Mutating a minibinder against a peptidylprolyl isomerase

The starting design is an 82-residue helical minibinder, and its target is a peptidylprolyl isomerase. All structures and effects on binding described here are inferred by computation, not observed in experiments.

Target sequence: MTTEAGTIEILLDPVRAPVTVANFMRYVDAGQYNGGVFHRTVTMDNQPNNDVKIEVIQGAVNPDYRDDSYPPNSGFDPIPLERTSTTGLKHVDGAISMARMGPDTATSGFFFCIGDQPELDFGGKRNPDGQGFAAFGRVTRGMDVIRKIQMSPRENQRLMPPVVITKVERKTR

Starting design: MDYPSEEDYKEFVRIRRLLEAGNYGEALRLLRRFIEERGLSEHIREKLRKAERAFREGDDAEFARVGQLVIDDINNVLFEPV

The predicted pose of the binder on its target:
Amino acid sequence: MTTEAGTIEILLDPVRAPVTVANFMRYVDAGQYNGGVFHRTVTMDNQPNNDVKIEVIQGAVNPDYRDDSYPPNSGFDPIPLERTSTTGLKHVDGAISMARMGPDTATSGFFFCIGDQPELDFGGKRNPDGQGFAAFGRVTRGMDVIRKIQMSPRENQRLMPPVVITKVERKTR
Amino acid sequence: MDYPSEEDYKEFVRIRRLLEAGNYGEALRLLRRFIEERGLSEHIREKLRKAERAFREGDDAEFARVGQLVIDDINNVLFEPV
Repeated sequence: MTTEAGTIEILLDPVRAPVTVANFMRYVDAGQYNGGVFHRTVTMDNQPNNDVKIEVIQGAVNPDYRDDSYPPNSGFDPIPLERTSTTGLKHVDGAISMARMGPDTATSGFFFCIGDQPELDFGGKRNPDGQGFAAFGRVTRGMDVIRKIQMSPRENQRLMPPVVITKVERKTR
Repeated sequence: MDYPSEEDYKEFVRIRRLLEAGNYGEALRLLRRFIEERGLSEHIREKLRKAERAFREGDDAEFARVGQLVIDDINNVLFEPV
């Protein structure tokens, strides 16, 4: 993943989270994250609408692909939730995971954890339904880039300007 | 816990498109109703009041800024939460 703030390398776990990885790679292979953005930053001091605090940055597909489908997506069906209790992939520092409404509504919205985020695991309290979020990989290089994006100029949780994702691609073998 | 419905999302998209088209008065009217009907937080309602004030005063830059913050809050709470 190449961004305006630098390069991020991610190791995905298709053995433990096959549905979530395959879904993320559908958007990658369709080129939909190319020209996407990190638009939302979550810090310990900017979450007035939630008592259970986390730290993440949230990314989205290129807005040119946005449509009005429900749940919010850009052309691919939502996926079932692969819970951390099943996969064993917890929301540790540098984990990549999927945003969602209800449990089986994830599409293209993703986030990176800054520090360990146990309230995002199954049984955690960030979503009051207790089902957690589907972690599916971890950053191997570029946590400094992720921390830089988190602390970039912002108003409330809105990154201003959004940090452009220039390219997301499979790493060559 | 009740998740937002497809009709909730269609209404949200309609409001967002009205803002994008510059139909600010209709967008604000629908946005106020949307927020009140769903009992969204006082922090969101306070931002709505700031956007409504900016609209009445003709402050287009302030309206654009605060209106987008209201849209962001709703999206982050209801439609793409983490």

The binder's C-terminal tail lies across the target, with V82 against target I54, V56, A99 and F111, and the backbones of E80 and P81 hydrogen-bonded to target Q58 and R100. Helix 4 pairs R65 with target E155 and D72 with target R158. On helix 1, Y9 rests on the loop around target Y70, while R16 and R17 form salt bridges with target D68. Binder S41, H43 and I44 meet target P48 and N49, and the N-terminus reaches target M101 and D129. Each new design is built on, and compared with, the best so far, called the working design.

1. With H43N/L69S/V77L/E80N, predicted binding is weaker. N43 and S69 make new hydrogen bonds to target N49 and N156, but the small serine gives up leucine's packing against target E155 and R158. L77 only grazes target N49, and N80 loses contact with target P72. The added polar contacts may not repay the lost packing.

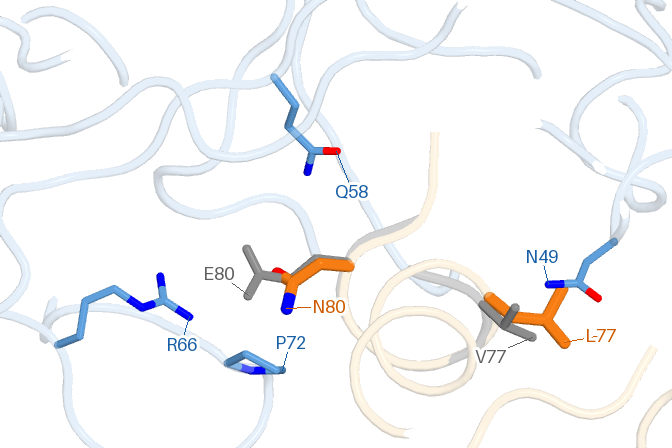
Binder E80N and V77L near target N49, Q58, R66 and P72, with old side chains gray, new ones orange and target residues blue. Each close-up shows one of several predicted models, with close polar atoms joined by dashes; the text counts only contacts that most of the models share.

2. L19F/H43M/I44L/K47L is computed to be unfavorable. Position 19 stays off the interface, and position 47 on its fringe. M43 and L44 largely let go of target P48 and N49, and binder S41 loses its hydrogen bond to that asparagine. A looser fit against this loop is a plausible cause.

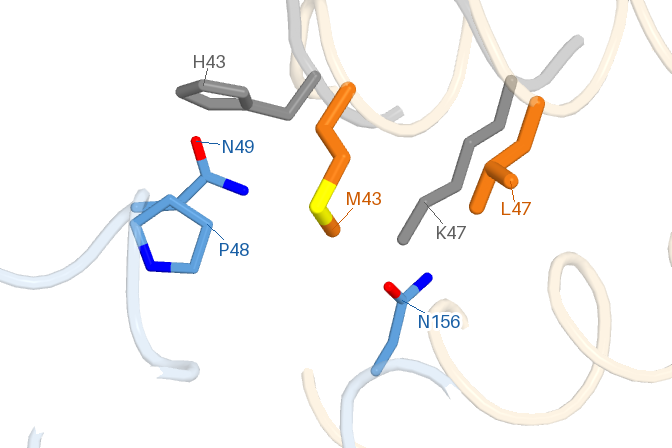
Binder H43M and K47L beside target P48, N49 and N156.

3. Predicted affinity falls steeply with P4L/Y9R/R16M/L69F. The complex cannot be modelled reliably, so the new contacts are unknown. The mutations replace the proline against target M101, the aromatic ring lying along target D68 to Y70, an arginine paired with target D68, and the leucine against target E155 and R158. Any of these could matter.

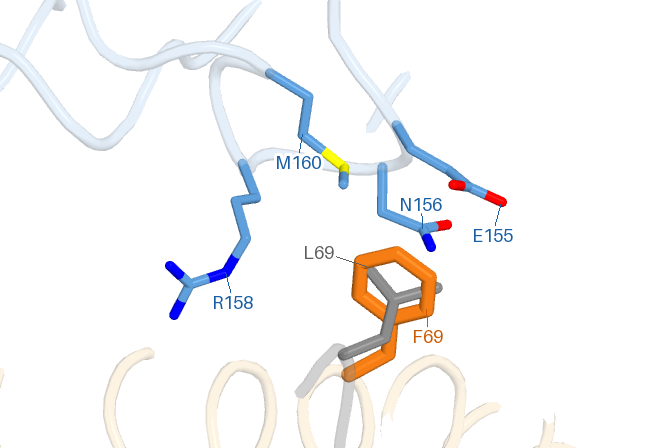
Binder L69F with target E155, N156, R158 and M160.

4. M1L/V13R/R65H/V77Y makes predicted binding much weaker, and the binder has no dependable placement. An arginine near target D68 might look attractive, but binder R16 and R17 already serve that charge. Histidine at 65 would probably pair poorly with target E155, and tyrosine at 77 may crowd target N49.

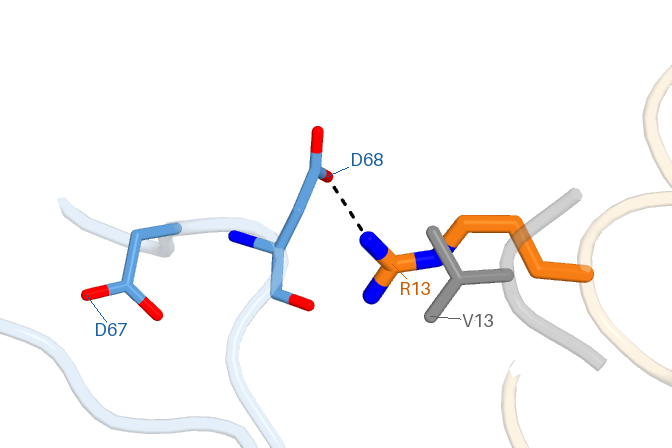
Binder V13R next to target D67 and D68.

5. With R38H/E62D/I74V/V82P, predicted affinity rises. Of these positions, only 82 is in steady contact with the target. Proline keeps valine's packing on target I54, A99 and F111 and trades target V56 for F133, while its backbone hydrogen bond moves from target R126 to R40. Binder E80 also gains a hydrogen bond to target N73, and binder R16 is no longer close to the like charge of target R66. The rigid ring may suit this hydrophobic pocket, though the other mutations could contribute. This becomes the working design.

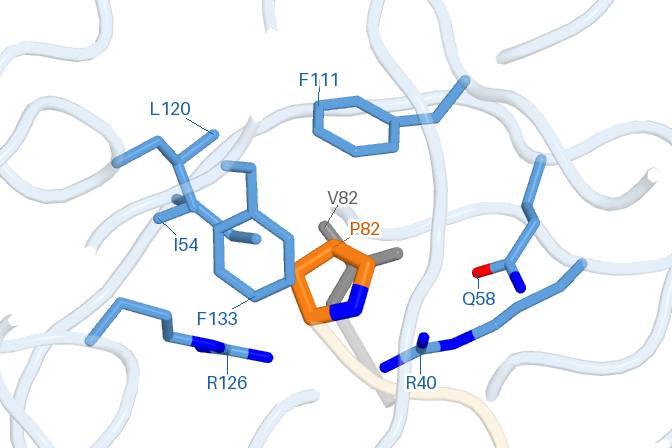
Binder V82P among target R40, I54, F111, R126 and F133.

6. E6R/S41L/H43W/N76Q is computed to be strongly unfavorable. R6 still rests on target Y70, but L41 cannot make serine's hydrogen bond to target N49. W43 shifts from target P48 onto N49, which binder I44 no longer touches. Q76 stays against target R40 yet loses the hydrogen bond to target Q157, suggesting that the length of the amide side chain matters here.

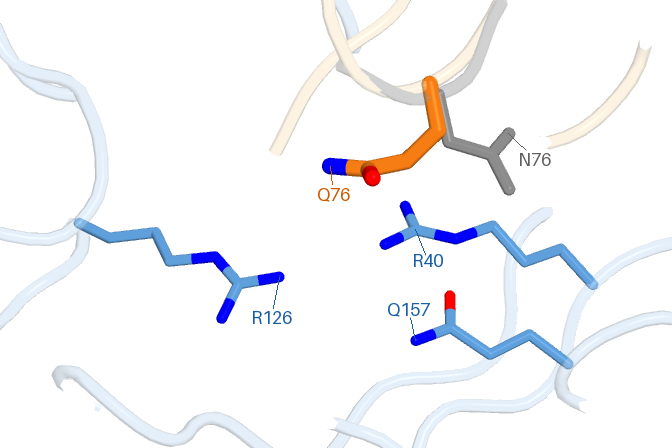
Binder N76Q with target R40, R126 and Q157.

7. Predicted binding is weaker for H43Y/K50E/P81R/P82V. Y43 and R81 add hydrogen bonds to target N156 and N127, and E50 stays clear of the target. However, binder K47 and L69 lose their contacts with target N156. Valine at 82 returns its backbone bond to target R126, and binder E80 loses target N73. This reversal supports a role for P82 without isolating it.

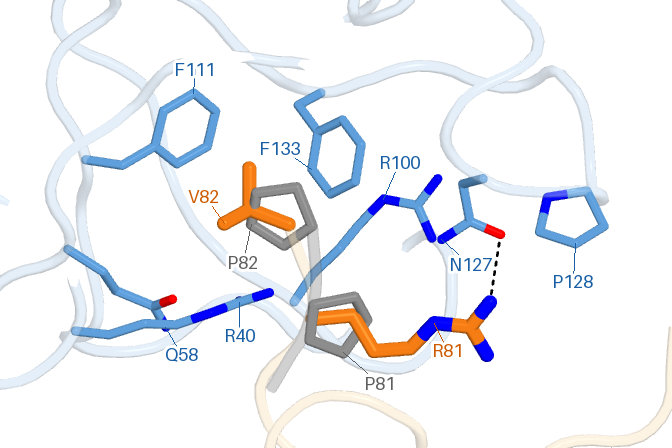
Binder P82V and P81R amid target R40, R100, F111, N127 and F133.

8. N23D/E36A/E57A/P81T gives stronger predicted binding. The first three mutations lie away from the interface. T81 keeps the backbone pairing with target R100, and adds hydrogen bonds to that residue's backbone and to target N127. Its packing moves from target R100 and M101 to F133, while binder P82 leaves target A99. The small hydroxyl-bearing side chain is the likeliest source of the gain, though the distant changes may help. All four mutations pass into the working design.

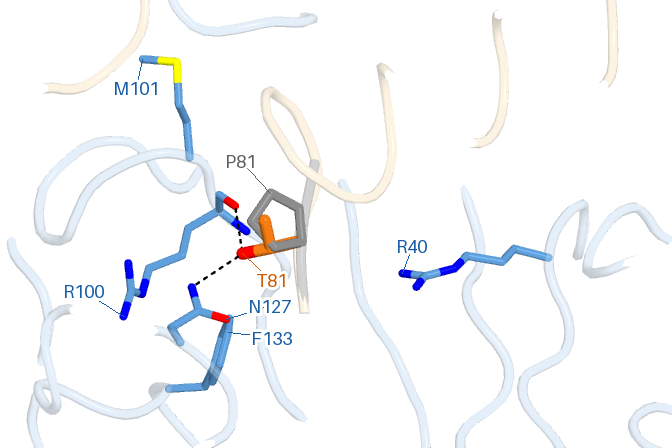
Binder P81T beside target R100, M101, N127 and F133.

9. Predicted affinity falls with I35V/K50E/R56E/T81Q. Only position 81 meets the target directly. Glutamine still reaches target N127 and F133 but lacks threonine's extra bond to the backbone of target R100, perhaps because its polar group sits too far out. Binder K47 also loses its hydrogen bond to target N156, possibly an indirect effect of the new acids on helix 3.

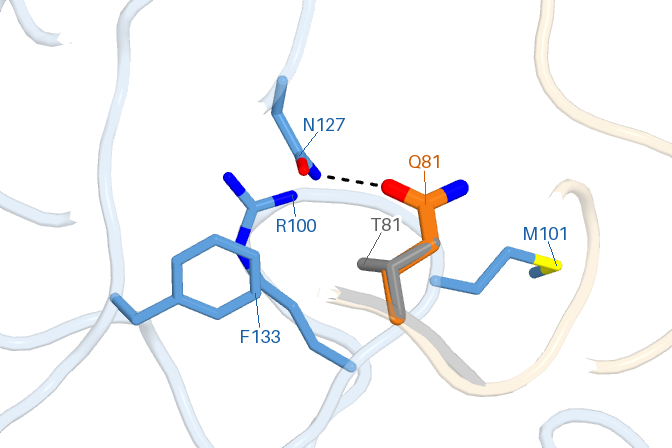
Binder T81Q with target R100, M101, N127 and F133.

10. For E6H/S41M/L78K/F79R, predicted binding is far weaker. No trustworthy arrangement of the complex emerges. Methionine removes the hydroxyl that bonded to target N49, and histidine replaces the glutamate against target Y70. Binder L78 and F79 only brush the target around M101, but putting charges in their place may unsettle the helix that leads into the tail.

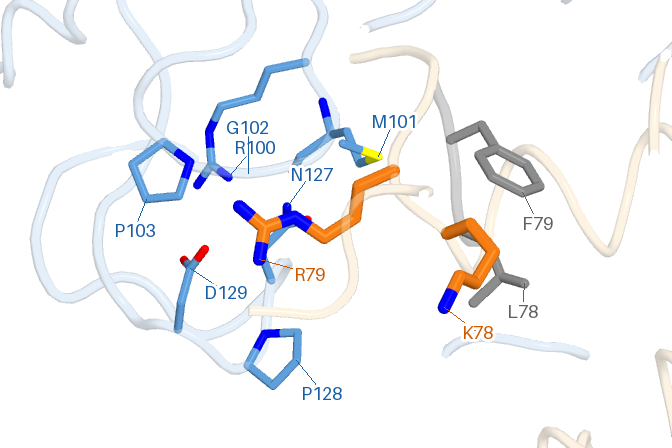
Binder F79R and L78K, laid onto the working design's pose, near target R100, M101, N127 and D129.

11. M1F/R16P/K47L/N76D is computed to be highly unfavorable. D76 gains a salt bridge with target R40 but gives up the hydrogen bond to target Q157. P16 loses the salt bridge to target D68, L47 the hydrogen bond to target N156, and F1 the contact with target D129. Proline may also distort helix 1, so any benefit from the new charge pair could easily be masked.

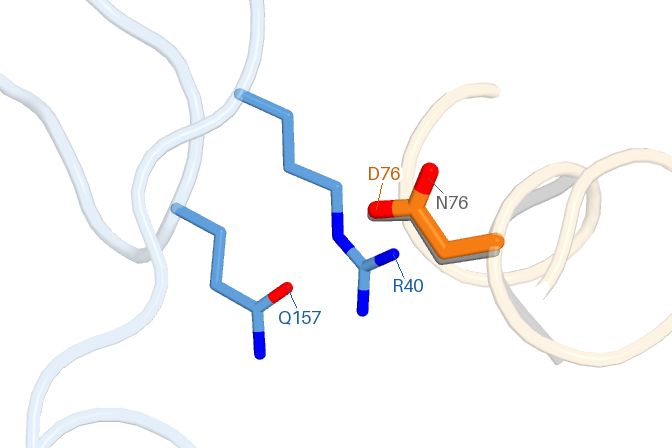
Binder N76D alongside target R40 and Q157.

12. With H43Y/K47L/T81R/P82V, predicted affinity falls. Y43 takes over the hydrogen bond to target N156 that L47 cannot make. R81 reaches target N127 but loses threonine's extra bond to target R100. V82 drops target I54 and swaps target R40 for R126, and neither tail residue now packs against target F133. As in design 7, the arginine and valine ending seems a poorer fit.

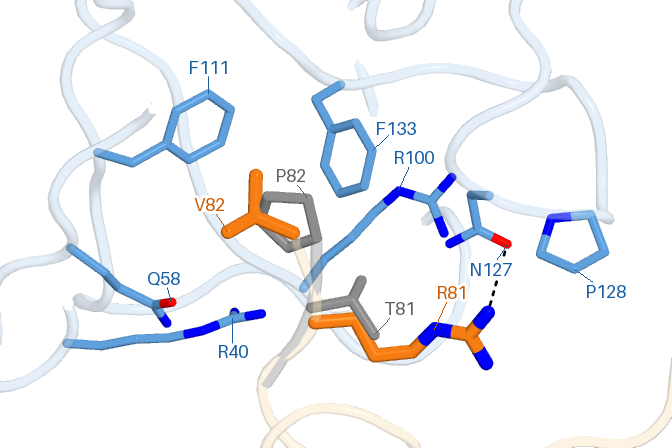
Binder P82V and T81R among target R40, R100, F111, N127 and F133.

13. H43D/Q68H/F79L/E80D leaves predicted binding much weaker. D43 stays on target P48, and L79 settles against target P72. The shorter D80 adds a bond to target Q58 but no longer reaches target R66, P72 or N73, so keeping the charge does not keep the contacts. H68 and binder L69 also draw away from target R158, which may add to the loss.

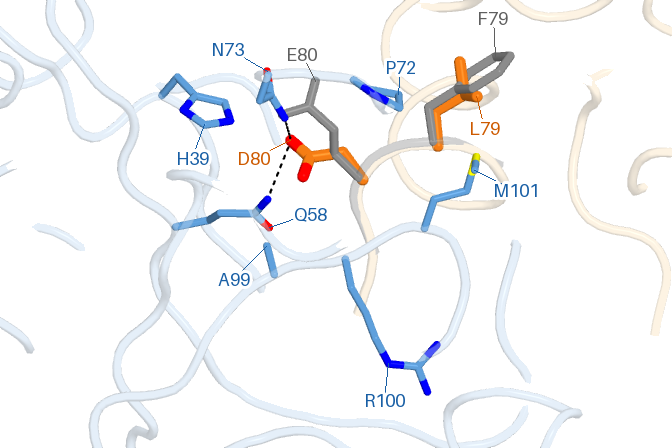
Binder E80D and F79L near target Q58, P72, N73 and M101.

14. Predicted affinity falls sharply for M1L/D73E/L78Q/E80D, and the binder's position becomes uncertain. E73 lengthens a side chain that hydrogen-bonded to target N49, D80 shortens the one that paired with target R66, and Q78 makes a hydrophobic position polar. E80D is shared with design 13, which casts suspicion on it without proving it responsible.

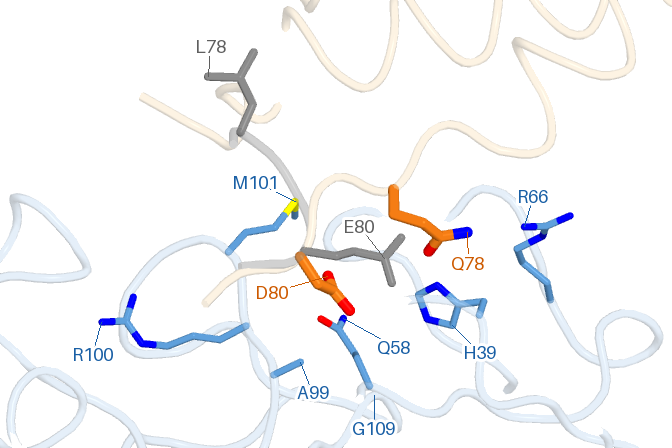
Binder E80D and L78Q with target Q58, R66, R100 and M101.

15. E6I/R17K/N76W/P82W is computed to be very unfavorable. With no reliable model of the complex, only the old contacts offer clues. P82 fits among target I54, F111, L120 and F133, and N76 lies against target R40 while bonding to target Q157. Tryptophan may be too large for either site.

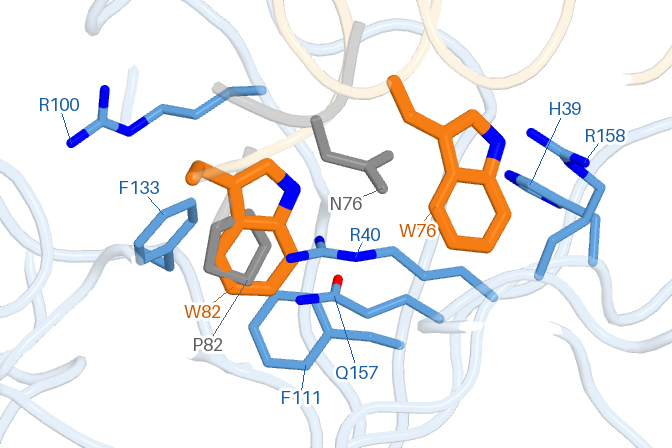
Binder P82W and N76W amid target R40, F111, F133 and Q157.

16. With S5V/S41A/L69R/T81M, predicted binding is far weaker. Position 5 remains peripheral. R69 forms a salt bridge with target E155 but abandons target N156 and R158. A41 loses the hydrogen bond to target N49, and M81 keeps the backbone pairing while exchanging threonine's other hydrogen bonds for packing. The loss of both hydroxyls probably contributes.

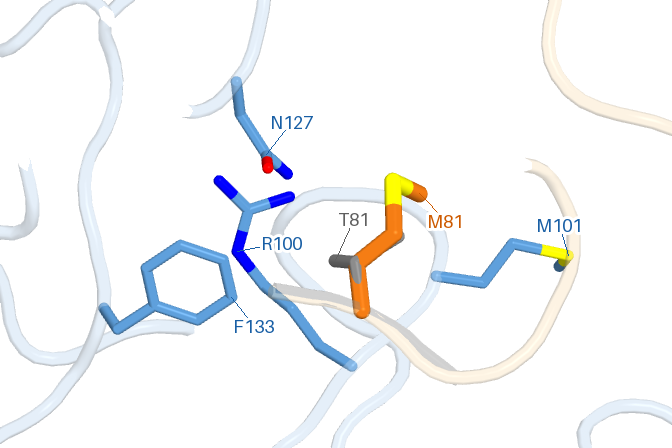
Binder T81M next to target R100, M101, N127 and F133.

17. R16E/R65K/L69E/L78V brings a large fall in predicted affinity. E16 loses the salt bridge to target D68, and K65, though still positive, loses the one to target E155. E69 bonds to target N156 but gives up packing on target E155 and R158, while V78 remains marginal. Placing acids near two acidic target residues probably compounds these losses.

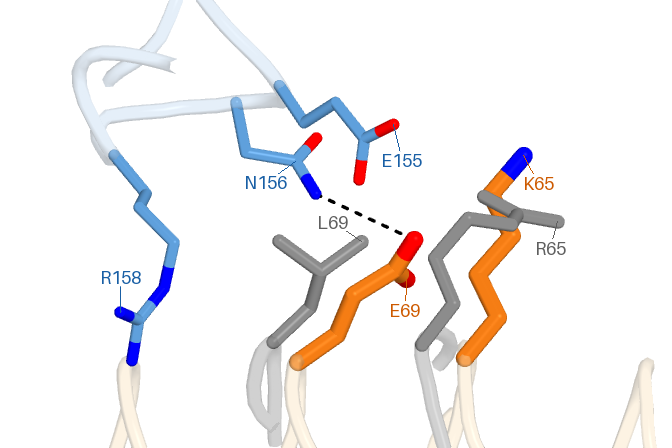
Binder L69E and R65K beside target E155, N156 and R158.

The best overall is design 8, which carries N23D/E36A/R38H/E57A/E62D/I74V/P81T/V82P. Its predicted binding is much stronger than that of the starting design, and its interface is modelled with confidence.

Final design: MDYPSEEDYKEFVRIRRLLEAGDYGEALRLLRRFIAEHGLSEHIREKLRKAERAFRAGDDADFARVGQLVIDDVNNVLFETP

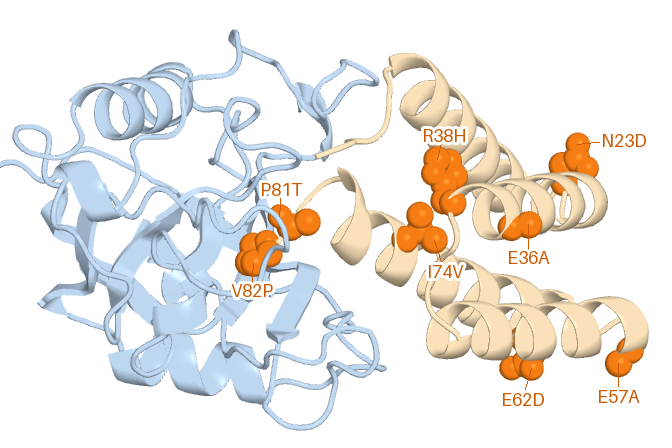
The final complex, with the target pale blue, the binder pale orange and side chains that differ from the start as orange spheres.

For this target, the predictions favor a binder ending in E80, T81 and P82. Position 80 suits an acid long enough to reach target R66 and N73. Position 81 suits a small hydroxyl side chain, with hydrogen bonds to target R100 and N127. Position 82 suits a compact ring in the pocket formed by target I54, F111, L120 and F133. Because mutations always come in groups here, each preference is an inference.

Around the tail, the predictions favor arginines at 16 and 17 facing target D68 and at 65 facing target E155, with D72 opposite target R158. They also favor keeping aromatic Y9 on the target's Y70 loop, hydrophobic L69 on its E155 loop, and short polar S41 and N76 for target N49 and Q157. The changes to avoid are those that accompany weaker predicted binding: bulk at 76 and 82, long side chains at 81, polar or charged residues at 78 and 79, and new hydrogen bonds or salt bridges gained at the expense of existing contacts.